A tryptophan on one of the target's helices sits amid a patch rich in acidic side chains. The target is an MmcQ/YjbR family DNA-binding protein from the Rhizobium/Agrobacterium group, and the binder is an antibody Fv. All structures and binding changes here are computed predictions, not measurements.

Target sequence: MRTEDLEKWAMSLPGAVESAHFGKRDFRVGKRIFMSLPEAGRAVVKFTPDQQKLFLETEPGVCAAVPGGWGAKGWTSVYFADAEEDIIGHVMETAWRNVAPKGLLKPAHQAE

Starting antibody: VH: QVQLQQSGAELVKPGASVKLSCKASGYTFTSYYINWVRQRPEQGLEWIGWINPSNGNTQYNEKFKGKATLTTDTSSSTAYMQLSRLTSEDSAVYFCARSRPFGPFRYWGQGTLVTVSA VL: DIVMTQSPATLSVTPGDRVSLSCRASQSILLRLHWYQQKSHESPRLLIKYGFLRASGIPSRFSGSGSGSDFTLSINSVEPEDVGVYYCQNTYELPLTFGAGTKLELK

Co-folded model of the target and the binder:
């Protein structure tokens, strides 16, 4: 997946906005970061520790814990260049759901 | 190289059952779901259901529960759909298609024509 | 069930025209929307996945846009070989559902 496709997917999520943190691009919902782009080919997303454990077991070529204390809190590196879009979409949607305001977490049926 | 080869056309009488096959090649059969889709004459596409070949788990469109039964044989890399209690409304082309769960249908079989005739 | 509404039902075009095909979901489906082309007597062919990603081998004249509940398939210069029926598909939740299709024809 190319970086511009990743960005377009992130911006499609409800309430998503692009911002920056110490010169690094990030994506937020409700002013909380759900994904950042610290360098080419690597995104960082916020999982719960249990979600991180599962992704590390099932997608070890794509996901790795961020080193140190941030990794222990669930921040996870995602190597998206060679990953299938299905995996990246699921990763991104999971991270977004973890930090989205409750008003945005209503089931899809709200779009009536 | 991925290929889904479906069984040949079927001509059956009302009330009978038919079992359609979809033989997969060119990939690891248990790594992807097999979907089944109906297309009646001059009509659109209807999703019937899917099966996970790795464990046999199925999901059906409620419209087809009791009509369609999905199975696989992992030793032959083949997915099957049995259609029961056939009526003229079941006359259609039936496709199999490969996907990840909730993913797009990248590879399709050529379709099997089922004709239900008294 | 998520209803996918496609418009127009039929679109008559001249080669070289720029065309847009509409697909609207009855609720938000994020980017879990895919586009297929079906030519006469053929299986459907995947054109666009996840609303905007062109599938492998698909000509660049095809593009997808939109998200949530409103999606568009665009052909920036129609070729005669583009004749067929175009379907959108929901894969956000079960049952998976297709639109009724848009028939693209020359004239």
């Amino acid at each position: 997946m190319r970086t511009e496709d990743l960005e377009k997917w992130a911006m499609s999520l409800p309430g998503a906005v692009e911002s920056a943190h110490f010169g690094k691009r990030d994506f937020r919902v409700g002013k909380r970061i759900f994904m950042s782009l610290p360098e080419a080919g690597r995104a960082v997303v916020k999982f719960t520790p249990d979600q991180q454990k599962l992704f590390l077991e099932t997608e070890p070529g794509v996901c790795a814990a961020v080193p140190g204390g941030w990794g222990a809190k669930g921040w996870t590196s995602v190597y998206f260049a060679d990953a299938e879009e299905d995996i990246i979409g699921h990763v991104m949607e999971t991270a977004w759901r973890n930090v989205a305001p409750k008003g945005l977490l209503k089931p899809a049926h709200q779009a009536e | 190289q991925v290929q889904l080869q479906q069984s040949g056309a079927e001509l059956v009488k009302p009330g009978a059952s038919v079992k359609l096959s979809c033989k997969a090649s060119g990939y690891t059969f248990t790594s992807y779901y097999i979907n089944w889709v109906r297309q009646r004459p001059e009509q659109g596409l209807e999703w019937i259901g899917w099966i996970n070949p790795s464990n046999g788990n199925t999901q059906y469109n409620e419209k087809f529960k009791g009509k369609a039964t999905l199975t696989t044989d992992t030793s032959s890399s083949t997915a099957y759909m049995q259609l029961s209690r056939l009526t003229s409304e079941d006359s259609a082309v039936y496709f199999c298609a490969r996907s990840r769960p909730f993913g797009p249908f990248r590879y399709w079989g050529q379709g099997t024509l089922v004709t239900v005739s008294a | 069930d998520i209803v996918m509404t496609q418009s127009p039902a039929t679109l008559s075009v001249t080669p070289g025209d720029r065309v847009s095909l509409s697909c609207r979901a009855s609720q938000s489906i994020l980017l879990r929307l895919h586009w297929y082309q079906q030519k006469s007597h053929e299986s459907p062919r995947l054109l666009i996945k996840y609303g905007f990603l062109r599938a492998s081998g698909i000509p660049s004249r095809f593009s997808g846009s939109g998200s949530g509940s409103d999606f568009t398939l665009s052909i920036n210069s129609v070729e005669p070989e583009d004749v067929g029926v175009y379907y959108c598909q929901n894969t956000y939740e079960l049952p998976l559902t297709f639109g009724a299709g848009t028939k693209l024809e020359l004239k």

Antibody residues carry H: (heavy chain) or L: (light chain) and are numbered sequentially along each chain. Residues without a prefix are the target's. Each candidate is compared with the parent sequence, the best design so far.

## L:F52P

Q: Does L:F52P reduce the antibody's hold on the target?

A: Yes, the predicted hold is greatly reduced. In CDR-L2, L:F52 packs against D5 and K8. The proline candidate has no reliable pose, perhaps because it gives up the aromatic surface and constrains the backbone.

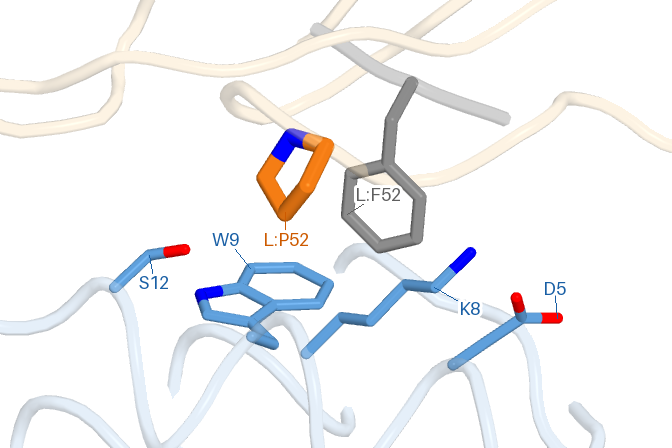
L:F52P beside D5, K8, W9 and S12, with the old side chain gray, the new one orange and target residues blue. Each close-up shows one of several predicted models, with close polar atoms joined by dashes; the text goes by what most predictions agree on, which may be fewer bonds.

## L:L53D

Q: Is the L:L53D candidate a poorer binder than the parent sequence?

A: Yes, it is predicted to be far poorer. This CDR-L2 leucine lies against D5 and E85. Aspartate would put a negative charge beside both acids, which may explain why no dependable pose emerges.

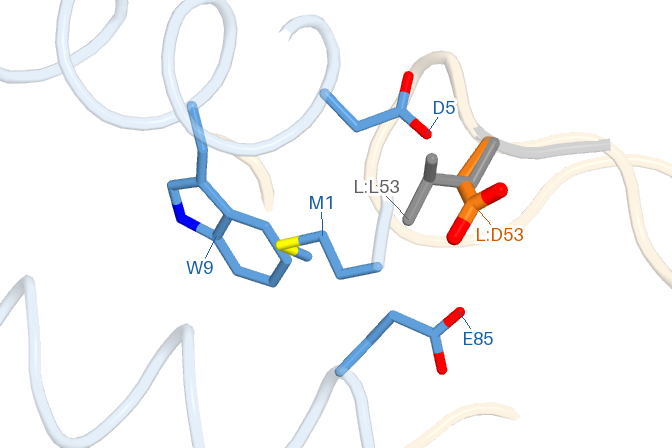
L:L53D overlaid on the parent's pose, near D5, W9 and E85.

## L:Y50I

Q: Does L:Y50I weaken the interaction?

A: Yes, the modelled interaction weakens sharply. L:Y50, also in CDR-L2, touches W9, E85 and D86 and hydrogen-bonds to D86. Isoleucine offers neither ring nor hydroxyl, a plausible reason the pose becomes uncertain.

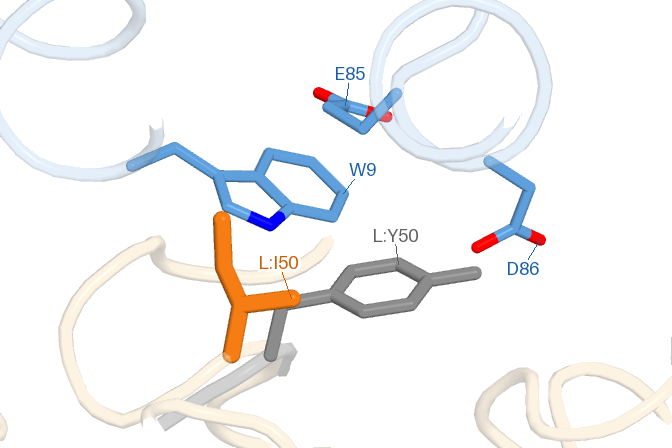
L:Y50I with W9, E85 and D86.

## L:K49R

Q: Does binding get worse or better with L:K49R?

A: Much worse, the prediction says. This framework lysine forms a salt bridge with E85. Arginine keeps the charge yet yields no trustworthy pose, so its larger, flat tip may fit poorly.

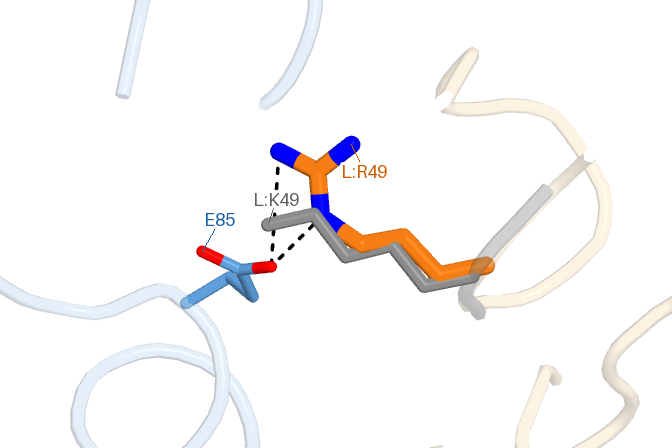
L:K49R beside E85.

## L:F52Y

Q: In which direction does L:F52Y push binding?

A: Steeply downward, as computed. Tyrosine only adds a hydroxyl to the ring resting on D5 and K8, but the antibody can no longer be placed reliably. There may be no room for that polar group.

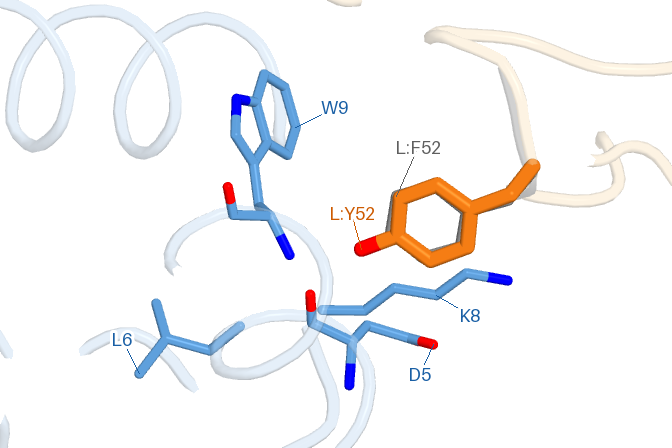
L:F52Y overlaid on the parent's pose, near D5, K8 and W9.

## L:Y50W

Q: Does L:Y50W loosen the hold on the target?

A: Yes, the expected hold is far looser, with no settled pose. Tryptophan is aromatic but bulkier, and lacks the hydroxyl available to D86. Since isoleucine also fares badly, tyrosine's particular shape seems to matter.

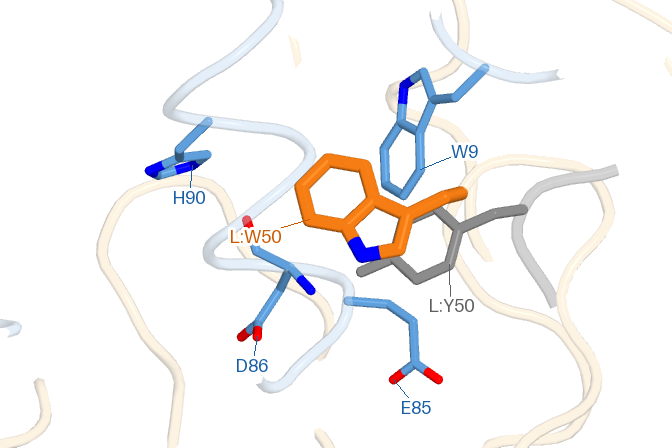
L:Y50W among W9, E85, D86 and H90.

## L:L31F

Q: Is the L:L31F candidate a poorer binder than its parent?

A: Yes, a far poorer one in the prediction. L:L31 in CDR-L1 nestles against W9 and S12. Phenylalanine is also hydrophobic, but the pose is now unresolved, suggesting that a rigid ring crowds this spot.

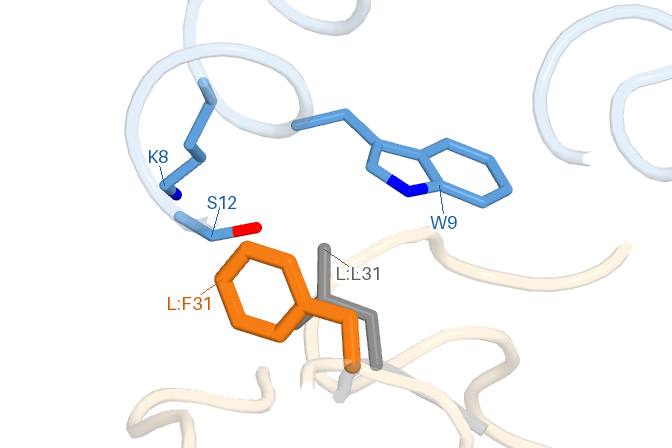
L:L31F near K8, W9 and S12.

## L:L31T

Q: Does L:L31T weaken the interaction?

A: Yes, the predicted interaction weakens, though less than with phenylalanine. Again the placement is unreliable. Shorter, more polar threonine probably covers W9 and S12 less well than leucine does.

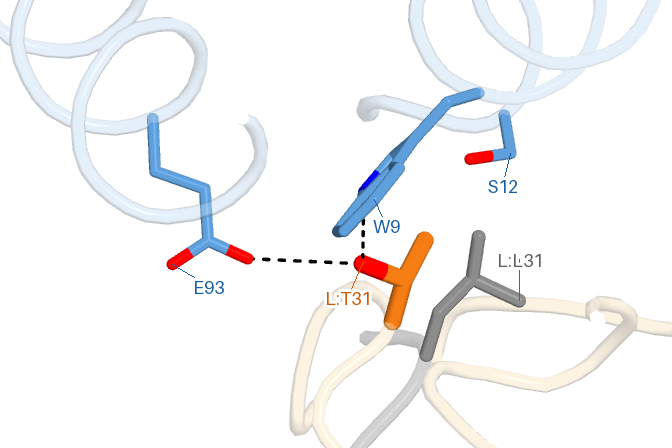
L:L31T near W9, S12 and E93.

## L:F52D

Q: Is binding worse or better with L:F52D?

A: Much worse, most likely: the model finds no convincing pose. Aspartate could in principle pair with K8, but it removes the ring and brings a like charge toward D5. All three replacements point to a preference for phenylalanine's flat, nonpolar surface.

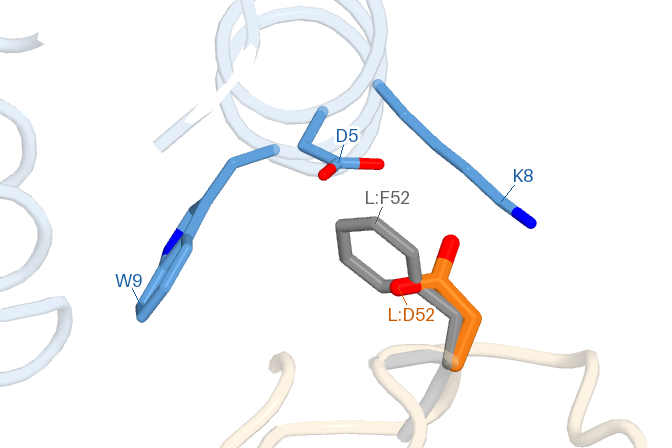
L:F52D overlaid on the parent's pose, near D5, K8 and W9.

## H:R100I

Q: Which way does H:R100I move binding?

A: Far downward, by prediction. This CDR-H3 arginine makes a salt bridge with E84 and leans on D86. Isoleucine cannot pair with either acid, which likely explains the loss of a well-defined pose.

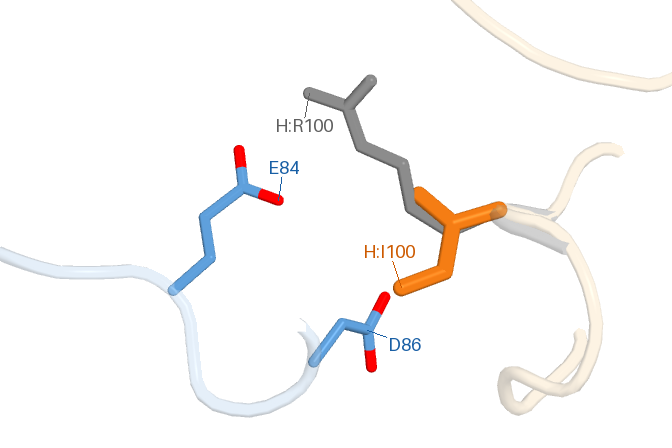
H:R100I overlaid on the parent's pose, near E84 and D86.

## L:L53Y

Q: Does L:L53Y reduce the hold on the target?

A: Yes, the computed hold drops sharply and the pose is in doubt. Tyrosine may be too large for leucine's place against D5 and E85. With aspartate also disfavored, a medium nonpolar side chain looks best suited.

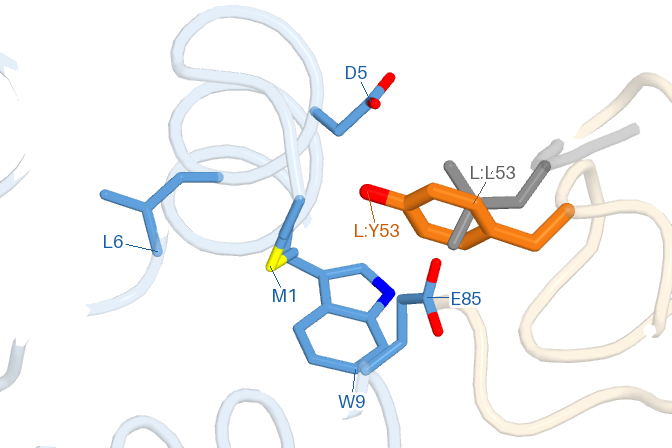
L:L53Y near D5, L6, W9 and E85.

## L:Q27D

Q: Is the L:Q27D candidate a poorer binder than the parent sequence?

A: No, it is predicted to be a better binder. This CDR-L1 glutamine has no steady contact with the target, whereas aspartate forms a salt bridge with K106. The mutation seems to add a charge pair without sacrificing anything, and it is carried forward.

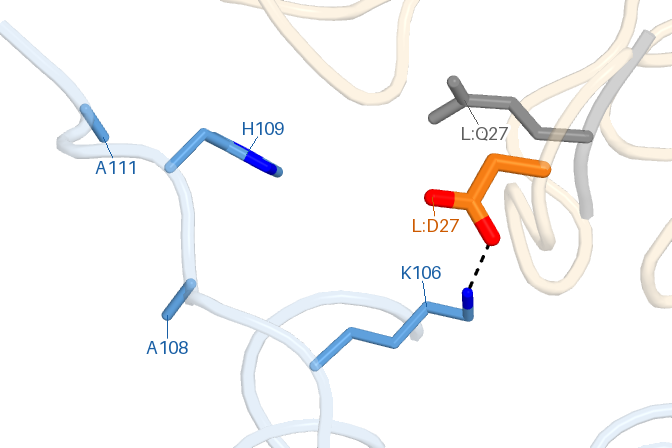
L:Q27D near K106, A108, H109 and A111.

## L:R32H

Q: Does L:R32H weaken the interaction?

A: No, the modelled interaction tightens. In CDR-L1, arginine's salt bridge with E93 gives way to a histidine that hydrogen-bonds to E93 and packs against it. Elsewhere, H:R100 goes from packing on D86 to forming a salt bridge with it, while L:Y50 loses its hydrogen bond to D86. The gain may come from the compact ring, this rearrangement, or both. L:R32H joins L:Q27D in the parent sequence.

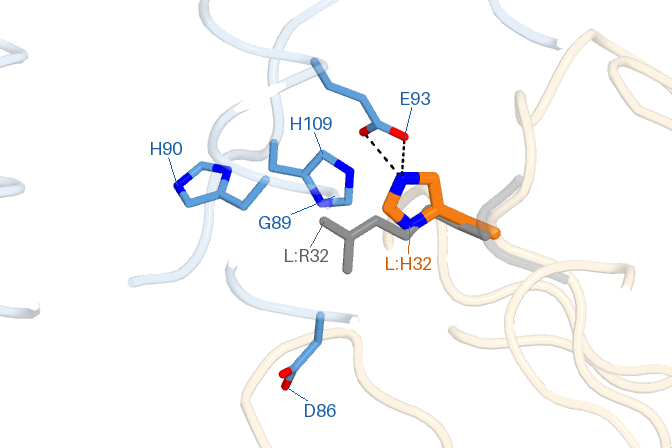
L:R32H with D86, H90, E93 and H109.

## L:Y92D

Q: Does binding get worse or better with L:Y92D?

A: Better, the prediction indicates. In the parent, this CDR-L3 tyrosine rests on H109 and makes a backbone hydrogen bond to it. Aspartate also hydrogen-bonds to H109 and adds a salt bridge with K106, as does neighboring L:E93. Meanwhile, L:D27 loses its bridge to K106, and H:F102 loses contact with A111. Gathering CDR-L3's acids around the lysine apparently outweighs those losses, and the mutation is kept.

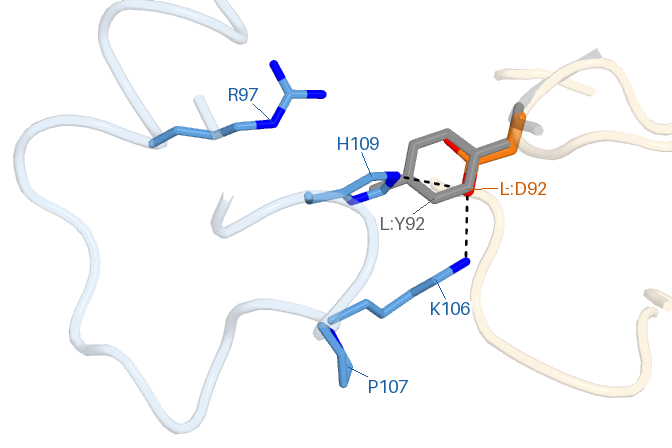
L:Y92D near R97, K106, P107 and H109.

## L:L30K

Q: In which direction does L:L30K push binding?

A: Sharply downward, as modelled. L:L30 in CDR-L1 sits against P14, a nonpolar loop residue. Lysine probably makes a poor charged substitute for that hydrophobic contact, and no reliable pose results.

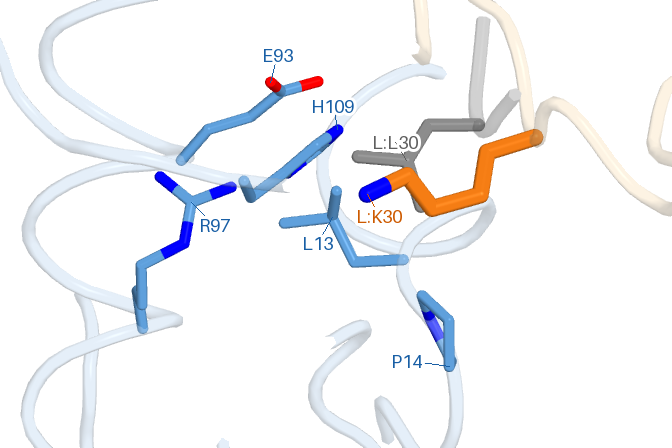
L:L30K near L13, P14, E93 and R97.

## L:F52Y in the updated parent

Q: Does L:F52Y reduce the hold in this background?

A: Yes, the predicted hold is again greatly reduced, with an uncertain pose. L:F52 now touches W9 as well as D5 and K8. The mutations in other loops do not appear to make the hydroxyl any more acceptable.

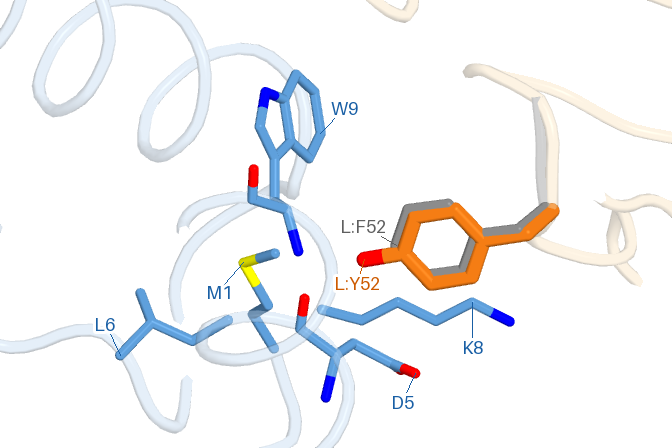
L:F52Y overlaid on the updated parent's pose, near D5, K8 and W9.

## What the target wants

The best design carries L:Q27D, L:R32H and L:Y92D. It has a confidently modelled interface and is predicted to bind far better than the starting antibody.

Final antibody: VH: QVQLQQSGAELVKPGASVKLSCKASGYTFTSYYINWVRQRPEQGLEWIGWINPSNGNTQYNEKFKGKATLTTDTSSSTAYMQLSRLTSEDSAVYFCARSRPFGPFRYWGQGTLVTVSA VL: DIVMTQSPATLSVTPGDRVSLSCRASDSILLHLHWYQQKSHESPRLLIKYGFLRASGIPSRFSGSGSGSDFTLSINSVEPEDVGVYYCQNTDELPLTFGAGTKLELK

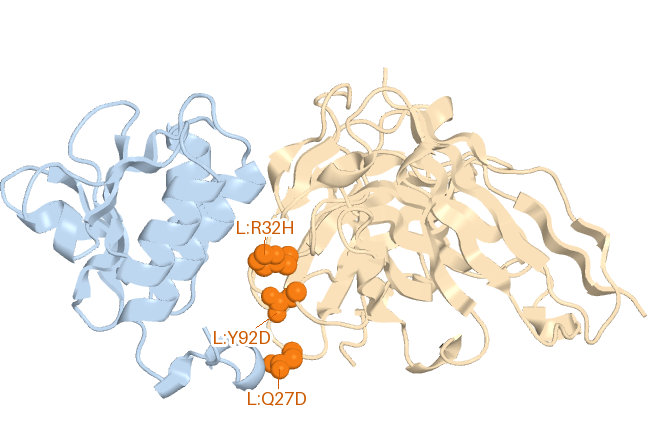
The final complex, with the target pale blue, the antibody pale orange and side chains changed from the start as orange spheres.

The predictions favor a closely fitted cover over W9 and its neighbors: leucine at L:31 and L:53, tyrosine at L:50 and phenylalanine at L:52, with leucine at L:30 against P14. The acidic patch is best met by lysine at L:49 for E85 and arginine at H:100 for E84 and D86. Against E93, histidine at L:32 is preferred to arginine.

Around K106 and H109, the predictions favor acidic side chains, with L:D92 and L:E93 pairing with the lysine. L:D27 helps when introduced, but its value after losing that bridge is untested.

They disfavor extra bulk or smaller substitutes around W9, acids beside D5 and E85, lysine against P14, and removing the charge at H:100. Even mild-looking swaps such as L:K49R and L:F52Y carry a large predicted cost.